A binder to DEP domain-containing protein 1 faces a chemically mixed site. Aromatic and aliphatic side chains, which offer nonpolar surface to bury, lie among charges of both signs and exposed backbone groups, which need polar partners if they are to give up their water. The problem is to satisfy both from the fixed geometry of a helical, 94-residue minibinder.

The target sequence is: GSSGSSGYRATKLWNEVTTSFRAGMPLRKHRQHFKKYGNCFTAGEAVDWLYDLLRNNSNFGPEVTRQQTIQLLRKFLKNHVIEDIKGRWGSENVDDNNQLFRFPA

The starting binder sequence is: SRRRRIRRIKRRAERSFDRVVDRILRRVERRASGGSSSSRAISAALIFILLIYGDFFQSLARALRRMLGADGDDDEEEEEEEILSLFRRALRRL

Here is the predicted structure of the unmutated complex.
Amino acid sequence: GSSGSSGYRATKLWNEVTTSFRAGMPLRKHRQHFKKYGNCFTAGEAVDWLYDLLRNNSNFGPEVTRQQTIQLLRKFLKNHVIEDIKGRWGSENVDDNNQLFRFPA
Amino acid sequence: SRRRRIRRIKRRAERSFDRVVDRILRRVERRASGGSSSSRAISAALIFILLIYGDFFQSLARALRRMLGADGDDDEEEEEEEILSLFRRALRRL
Repeated sequence: GSSGSSGYRATKLWNEVTTSFRAGMPLRKHRQHFKKYGNCFTAGEAVDWLYDLLRNNSNFGPEVTRQQTIQLLRKFLKNHVIEDIKGRWGSENVDDNNQLFRFPA
Repeated sequence: SRRRRIRRIKRRAERSFDRVVDRILRRVERRASGGSSSSRAISAALIFILLIYGDFFQSLARALRRMLGADGDDDEEEEEEEILSLFRRALRRL
């Protein structure tokens, strides 16, 4: 297309951040309630990684806060970038540091 | 087809969002008086824009689902205006 070169493109920025987040997120085995889950991560692990990612990205820099990171992770959940371990969509609760998430298939 | 129409509407909405982004960033640049303080202000605005974009995508998806369920295939101009209105409201909430 005829996409203008009018500066930043929000879709490109979103895709850059979400793609980088998925590519570098450490996936682990976690045990909860006598069950083992593979290829998953906790909310705490996700916030820590996203915080580091944003602070080291040339678009955002070191003034990114942990609160902004948590807000963005909520948007990731709303937009199906991540999902809770049971595969439910639209869960908005990332305040439980130990809640398990995975990437959708 | 319906899928092509939906894709077209999404792209129009994304371009409209990007025009608003351009206006925001130009205003931020003018207020920051250039230089390194401009870079910091732009970075802060980009975080804000990213958060708004996350909400916009869900709002757009809801609006498209509503329009596909409504009898509105003759009202392309109204559909576009409704999408832009939701977009403007989403921007004002933050």

All structures and binding effects described here are computational estimates, which only experiments could confirm.

In the starting model, the binder's first helix lies against target Y8, R9 and A10, while its second supplies most of the interface. There, binder L46, I47, L50, L51 and Y53 cover a largely nonpolar surface that includes target L13, W14, F60 and L72. On either side, binder R40 pairs with target E63, and binder D55 with target K75 and K78. Mutations always refer to the binder, and each variant is built from and compared with the current lead, initially this starting design.

D18N/D55S is predicted to weaken binding. Binder D18 touches target R9 and hydrogen bonds to the A10 backbone, whereas the asparagine here only rests against target Y8. Serine at 55 replaces the salt bridges to target K75 and K78 with a hydrogen bond to K75. Both mutations remove negative charge near basic residues, and either could be responsible.

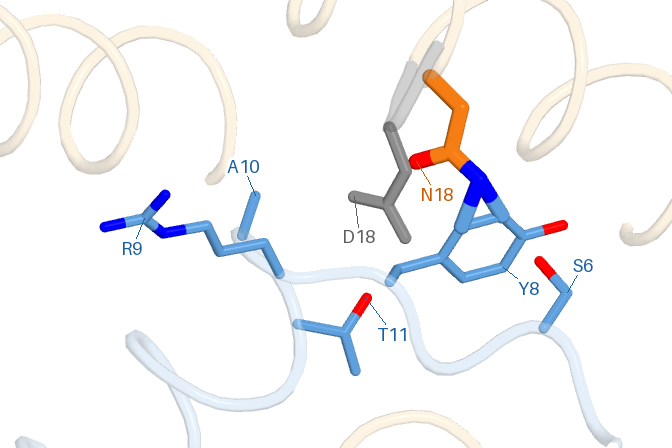
D18N near target Y8, R9, A10 and T11, with the old side chain in gray, the new one in orange and target residues in blue. These views use one predicted model apiece and draw its polar contacts as dashes; the text follows the consensus of the predictions, so the two can differ.

I49P/D55Y is predicted to impair binding severely, and no reliable complex emerges. Binder I49 only grazes target A10, but a proline lacks the amide hydrogen that a helix needs and may distort the main binding helix. The tyrosine also removes the charge facing target K75 and K78.

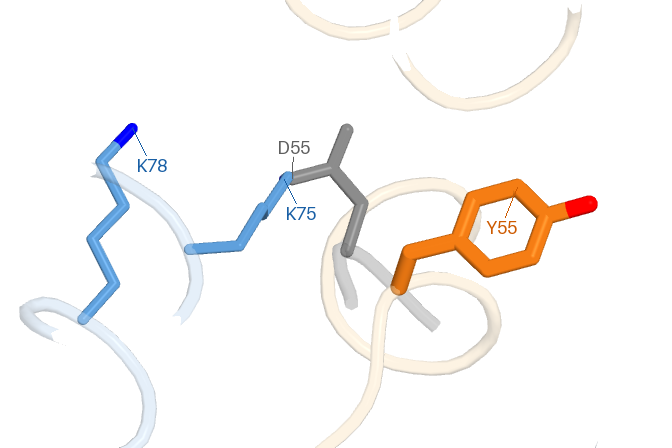
D55Y beside target K75 and K78.

For L46F/L51E/G54K, the prediction is much weaker binding, with the binder's placement uncertain. Phenylalanine may crowd the space that binder L46 fills among target Y8, L13, N59 and F60. Glutamate puts a charge where leucine meets target Q71 and L72, and lysine adds bulk where the glycine backbone bonds to target N79. These possible costs cannot be separated.

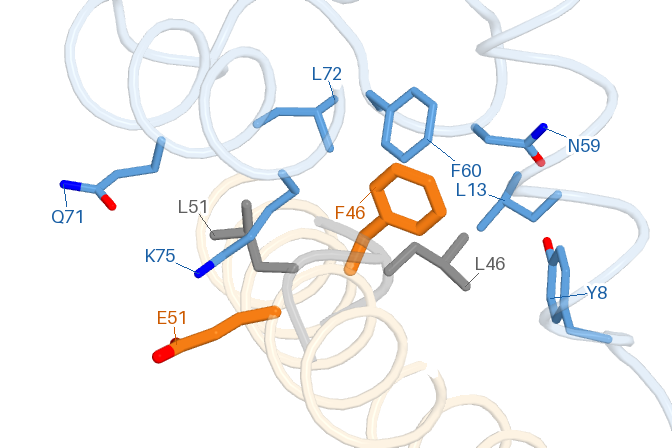
L46F and L51E, overlaid on the earlier design's pose, with target Y8, L13, N59, F60, Q71 and L72.

L46S/Q58S is predicted to impair binding. Serine at 46 still reaches target F60 and bonds to the N59 backbone, but leaves Y8 and L13, while binder S43 loses its own bond to N59. Serine at 58 stays against target K78 and adds a backbone bond to N79. The new polar contacts, including a salt bridge from binder D18 to target R9, apparently do not repay the lost packing.

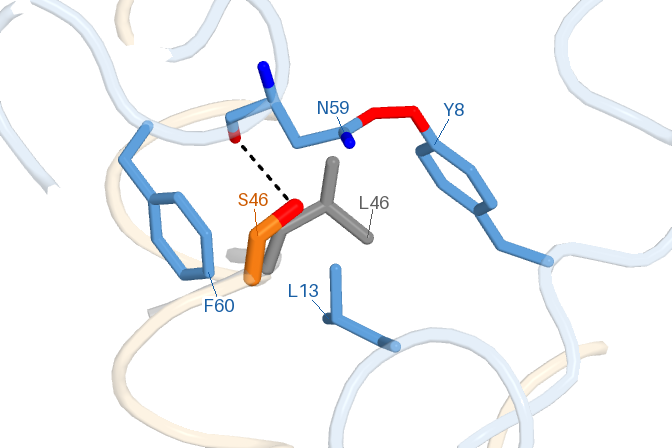
L46S among target Y8, L13, N59 and F60.

With F57L/Q58D, binding is predicted to strengthen. Position 57 moves from target N79 to W14, giving a nonpolar side chain a nonpolar partner. Position 58 gives up its packing on target K78 and forms a backbone hydrogen bond to N79, and its new negative charge may suit the nearby lysines. The pair is carried forward as the current lead, with the credit undivided.

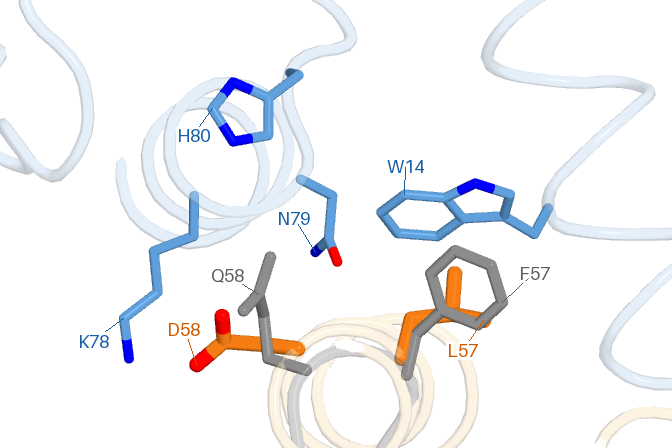
F57L and Q58D near target W14, K78 and N79.

L50Q/Y53F is predicted to weaken binding sharply, leaving no dependable model of the complex. Binder L50 sits among target L13, W14, F60 and L72, where a glutamine amide would probably be poorly satisfied. Phenylalanine keeps the ring of binder Y53 but lacks the hydroxyl that bonds to target T11.

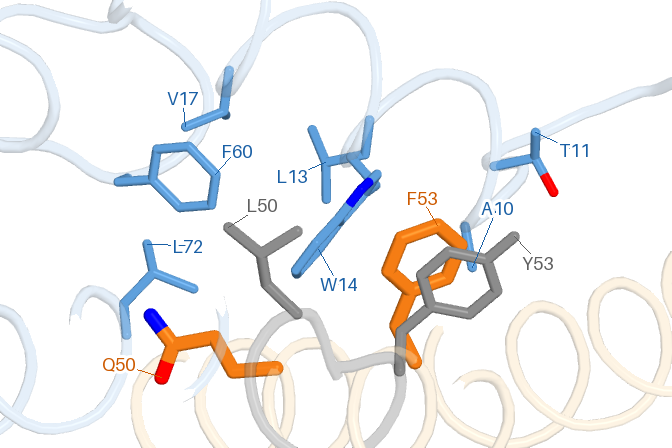
L50Q and Y53F, overlaid on the earlier design's pose, with target T11, L13, W14, F60 and L72.

A large loss of binding is predicted for L25F/I42A/D55S. Position 25 still lies against target Y8, but shortening binder I42 removes another contact with that ring. Serine at 55 again leaves a hydrogen bond to target K75 in place of the salt bridges. Lost charge pairing is a plausible contributor, although the other mutations may also disturb how the binder's helices fit together.

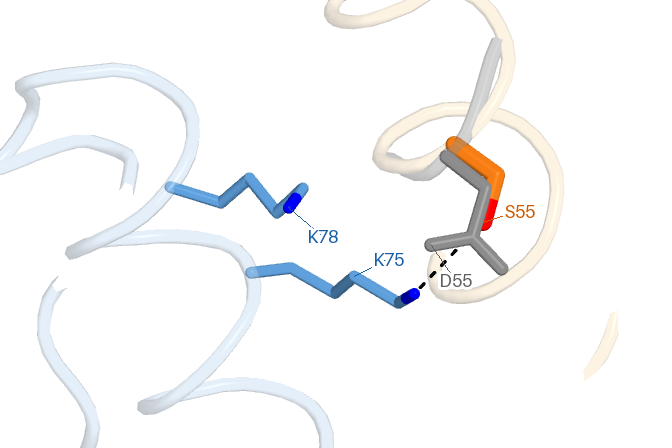
D55S beside target K75 and K78.

R40L/L57D is predicted to impair binding greatly, and the model settles on no clear arrangement. Leucine cannot reproduce the salt bridge from binder R40 to target E63. Aspartate at 57 brings a charge to the position that covers target W14, probably an expensive place to strip it of water.

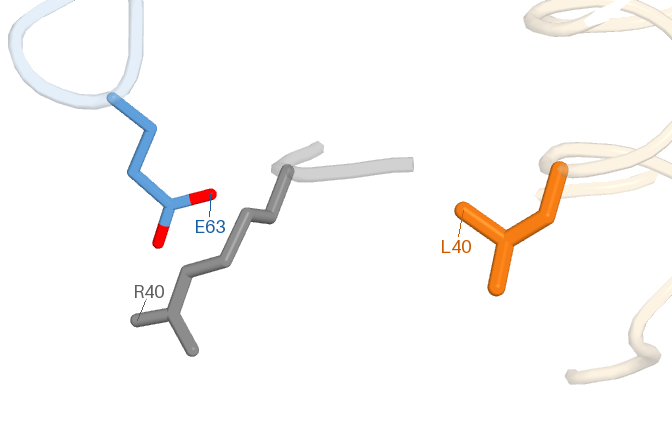
R40L, overlaid on the earlier design's pose, with target E63.

D22E/S43R/E79A leaves predicted binding essentially unchanged. Arginine at 43 trades the serine's bond to the target N59 backbone for a salt bridge with E63, and packs against N59 and F60. Meanwhile, binder R40 loses its packing on target E63, and binder I47 its contact with target V64, so gains and losses may cancel. Binder positions 22 and 79 contribute little contact before or after. The current lead is retained.

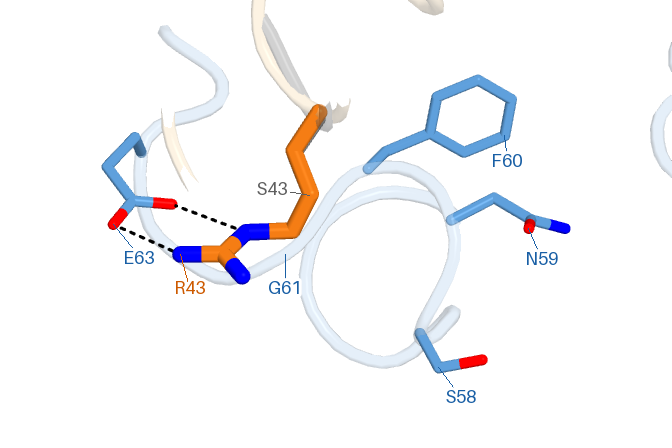
S43R near target N59, F60 and E63.

D18N/I47R/L50I is predicted to improve binding. Binder N18 gives up the salt bridge to target R9 that aspartate makes in the current lead, but bonds to the backbone of R9, A10 and T11, as well as to the T11 side chain. The same asparagine makes none of these bonds in D18N/D55S, so its role seems to depend on context. Arginine at 47 preserves packing on target F60, V64 and Q68, while its charged end can account for a new salt bridge with E63 and a bond to the F60 backbone. Isoleucine at 50 retains the leucine's partners and adds target V17. Binder L25 and L46 let go of target Y8, and L46 now touches R9. Any of the three mutations could contribute to the gain, and all enter the current lead.

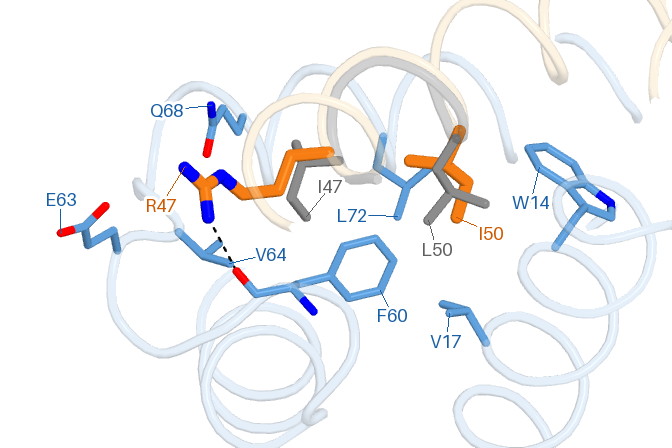
L50I and I47R with target W14, V17, F60, E63, V64 and L72.

N18F/S43W/R47Y is predicted to weaken binding. Phenylalanine at 18 exchanges the hydrogen bond network for a contact with target G7, and tyrosine at 47 bonds to the target Q68 backbone but loses the E63 salt bridge. Tryptophan at 43 spreads over target F60, G61 and P62, while binder L46 loses contact with F60. The added aromatic surface seems a poor substitute for the interactions it displaces.

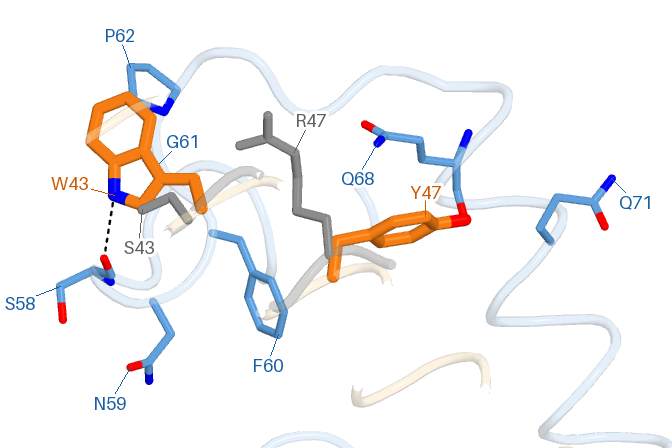
R47Y and S43W near target F60, G61, P62 and Q68.

E14Q/L46Q/D55S is predicted to impair binding substantially. Binder position 14 is marginal in either form. Glutamine at 46 bonds to target R9 and the N59 backbone, but brings a polar group against L13 and F60, and binder S43 loses its bond to N59. Serine at 55 relieves a like-charge approach to target E92 at the price of the lysine salt bridges. Binder R62 also comes near target K78, a potentially repulsive pairing.

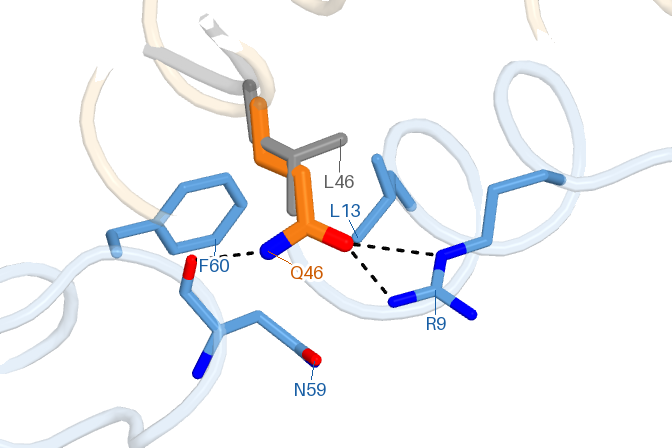
L46Q among target R9, L13, N59 and F60.

With L46K/Y53F, binding is predicted to weaken markedly, and the binder shifts on the target. Lysine at 46 leaves target L13 and F60 to lie against Y8 and N59, as might be expected of a charge avoiding burial. Phenylalanine at 53 keeps its packing but loses the hydrogen bond to target T11. Binder N18 also loses its bonds to the target R9 and T11 backbone, so the disturbance extends to the first helix.

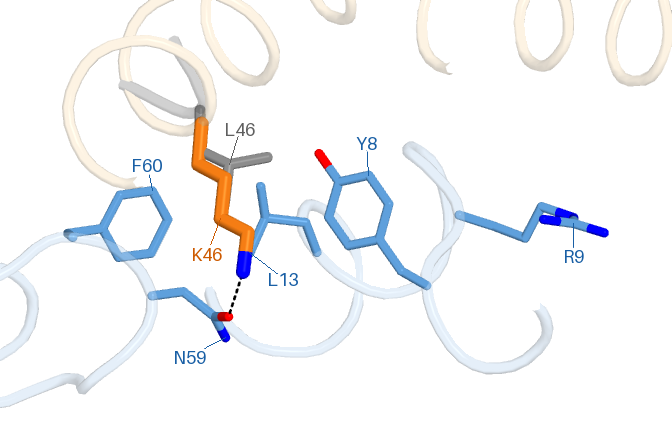
L46K with target Y8, R9, L13, N59 and F60.

R15M/R40Y makes no appreciable difference to predicted binding and is not carried forward. Methionine rests on target Y8 as the arginine does, and tyrosine at 40 replaces the salt bridge to target E63 with a hydrogen bond and packing. A positive charge at 40 thus appears dispensable here, perhaps because binder R47 also pairs with E63.

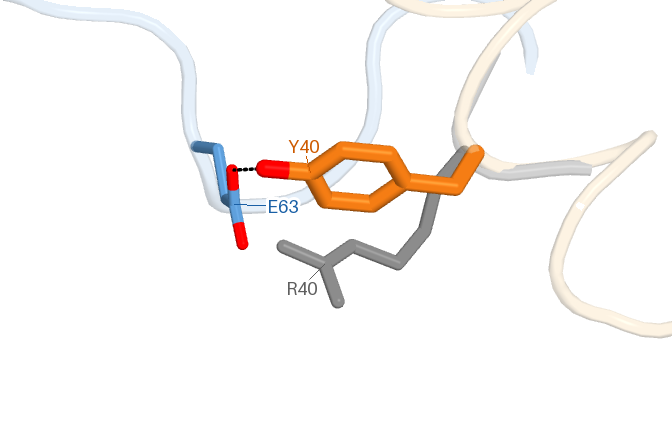
R40Y beside target E63.

E14Q/L46Y/I50Y is predicted to impair binding heavily, with no trustworthy placement of the binder. Binder E14 has little contact to lose. The likelier difficulty is that two tyrosines, one helical turn apart, must fit where smaller aliphatic residues already meet target L13 and F60.

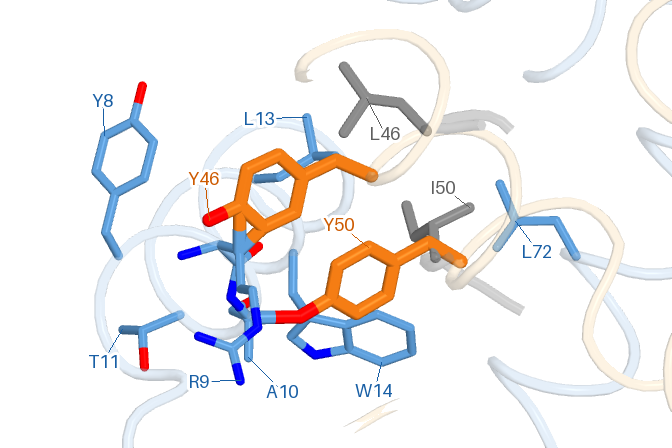
I50Y and L46Y near target R9, L13, W14 and L72.

Much weaker binding is also predicted for E14L/N18F/I50S, whose bound geometry is unresolved. Beyond the peripheral change at 14, phenylalanine cannot supply the side-chain hydrogen bonds of binder N18. Serine is small and polar, and probably leaves the surface formed by target L13, W14, V17, F60 and L72 poorly covered.

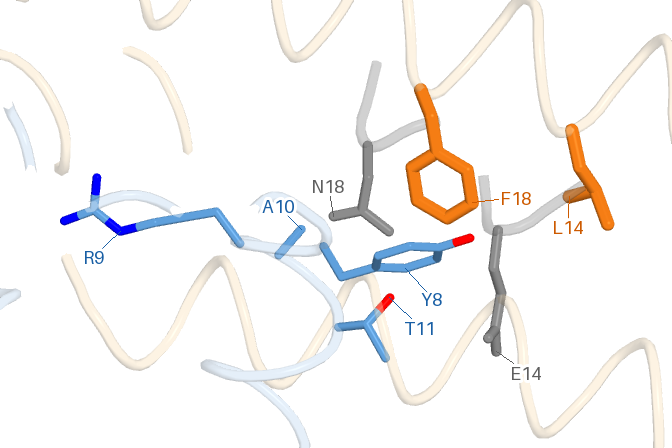
N18F and E14L, overlaid on the earlier design's pose, with target Y8, R9, A10 and T11.

D55Q/L57W is predicted to weaken binding drastically and yields no convincing complex. Glutamine is polar but cannot form salt bridges with target K75 and K78, while tryptophan may be too large for the space that leucine occupies beside target W14.

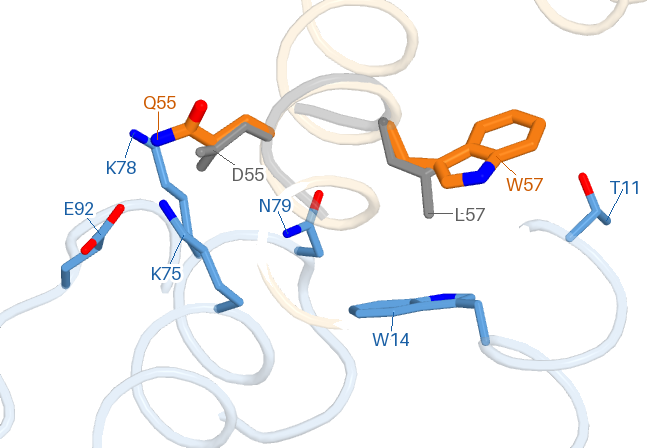
D55Q and L57W with target W14, K75, K78 and E92.

For R15A/L51V, predicted binding is about the same, and the current lead stands. Alanine still touches target Y8, and valine preserves the contacts with target Q71, L72 and K75. Both positions appear to tolerate a shorter side chain.

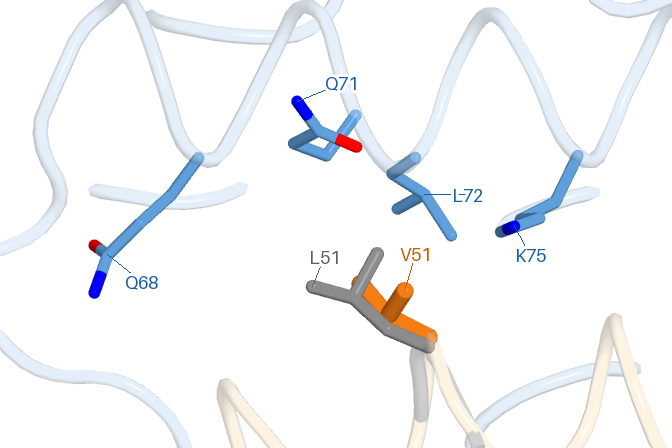
L51V beside target Q71, L72 and K75.

The best design overall therefore combines F57L/Q58D with D18N/I47R/L50I and is predicted to bind far more strongly than the starting design. Its interface is modelled with confidence and includes a salt bridge between binder D58 and target K78.

Its sequence is: SRRRRIRRIKRRAERSFNRVVDRILRRVERRASGGSSSSRAISAALRFIILIYGDFLDSLARALRRMLGADGDDDEEEEEEEILSLFRRALRRL

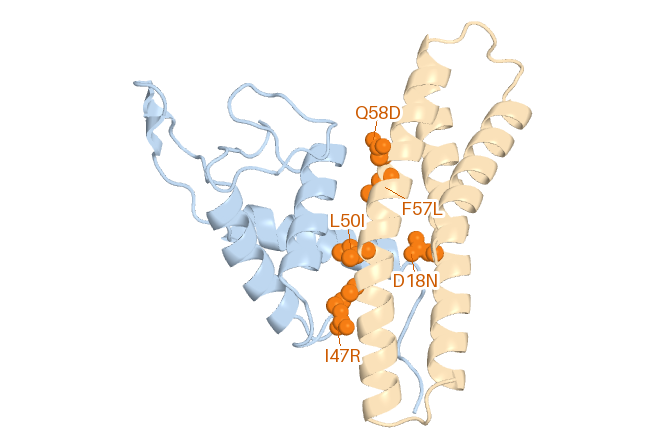
The final complex, with the target in pale blue, the binder in pale orange and the side chains that differ from the start as orange spheres.

Since every variant combines mutations, the preferences at individual positions remain inferences. The predictions favor a core of medium-sized aliphatic residues: leucine at binder position 46 against target L13 and F60, isoleucine or leucine at 50 against W14 and L72, leucine at 57 against W14, and leucine or valine at 51. Around this core, they favor matched polar groups, with binder N18 along the backbone of target R9 to T11, binder Y53 bonding to target T11, binder R47 pairing with target E63, and aspartates at binder 55 and 58 facing target K75 and K78. Binder positions 15, 40 and 43 allow some variation. The predictions argue against polar, charged or large aromatic residues at 46 and 50, aspartate or tryptophan at 57, phenylalanine at 18 or 53, and loss of the negative charge at 55, and they suggest caution with proline in the binding helix or added bulk at G54.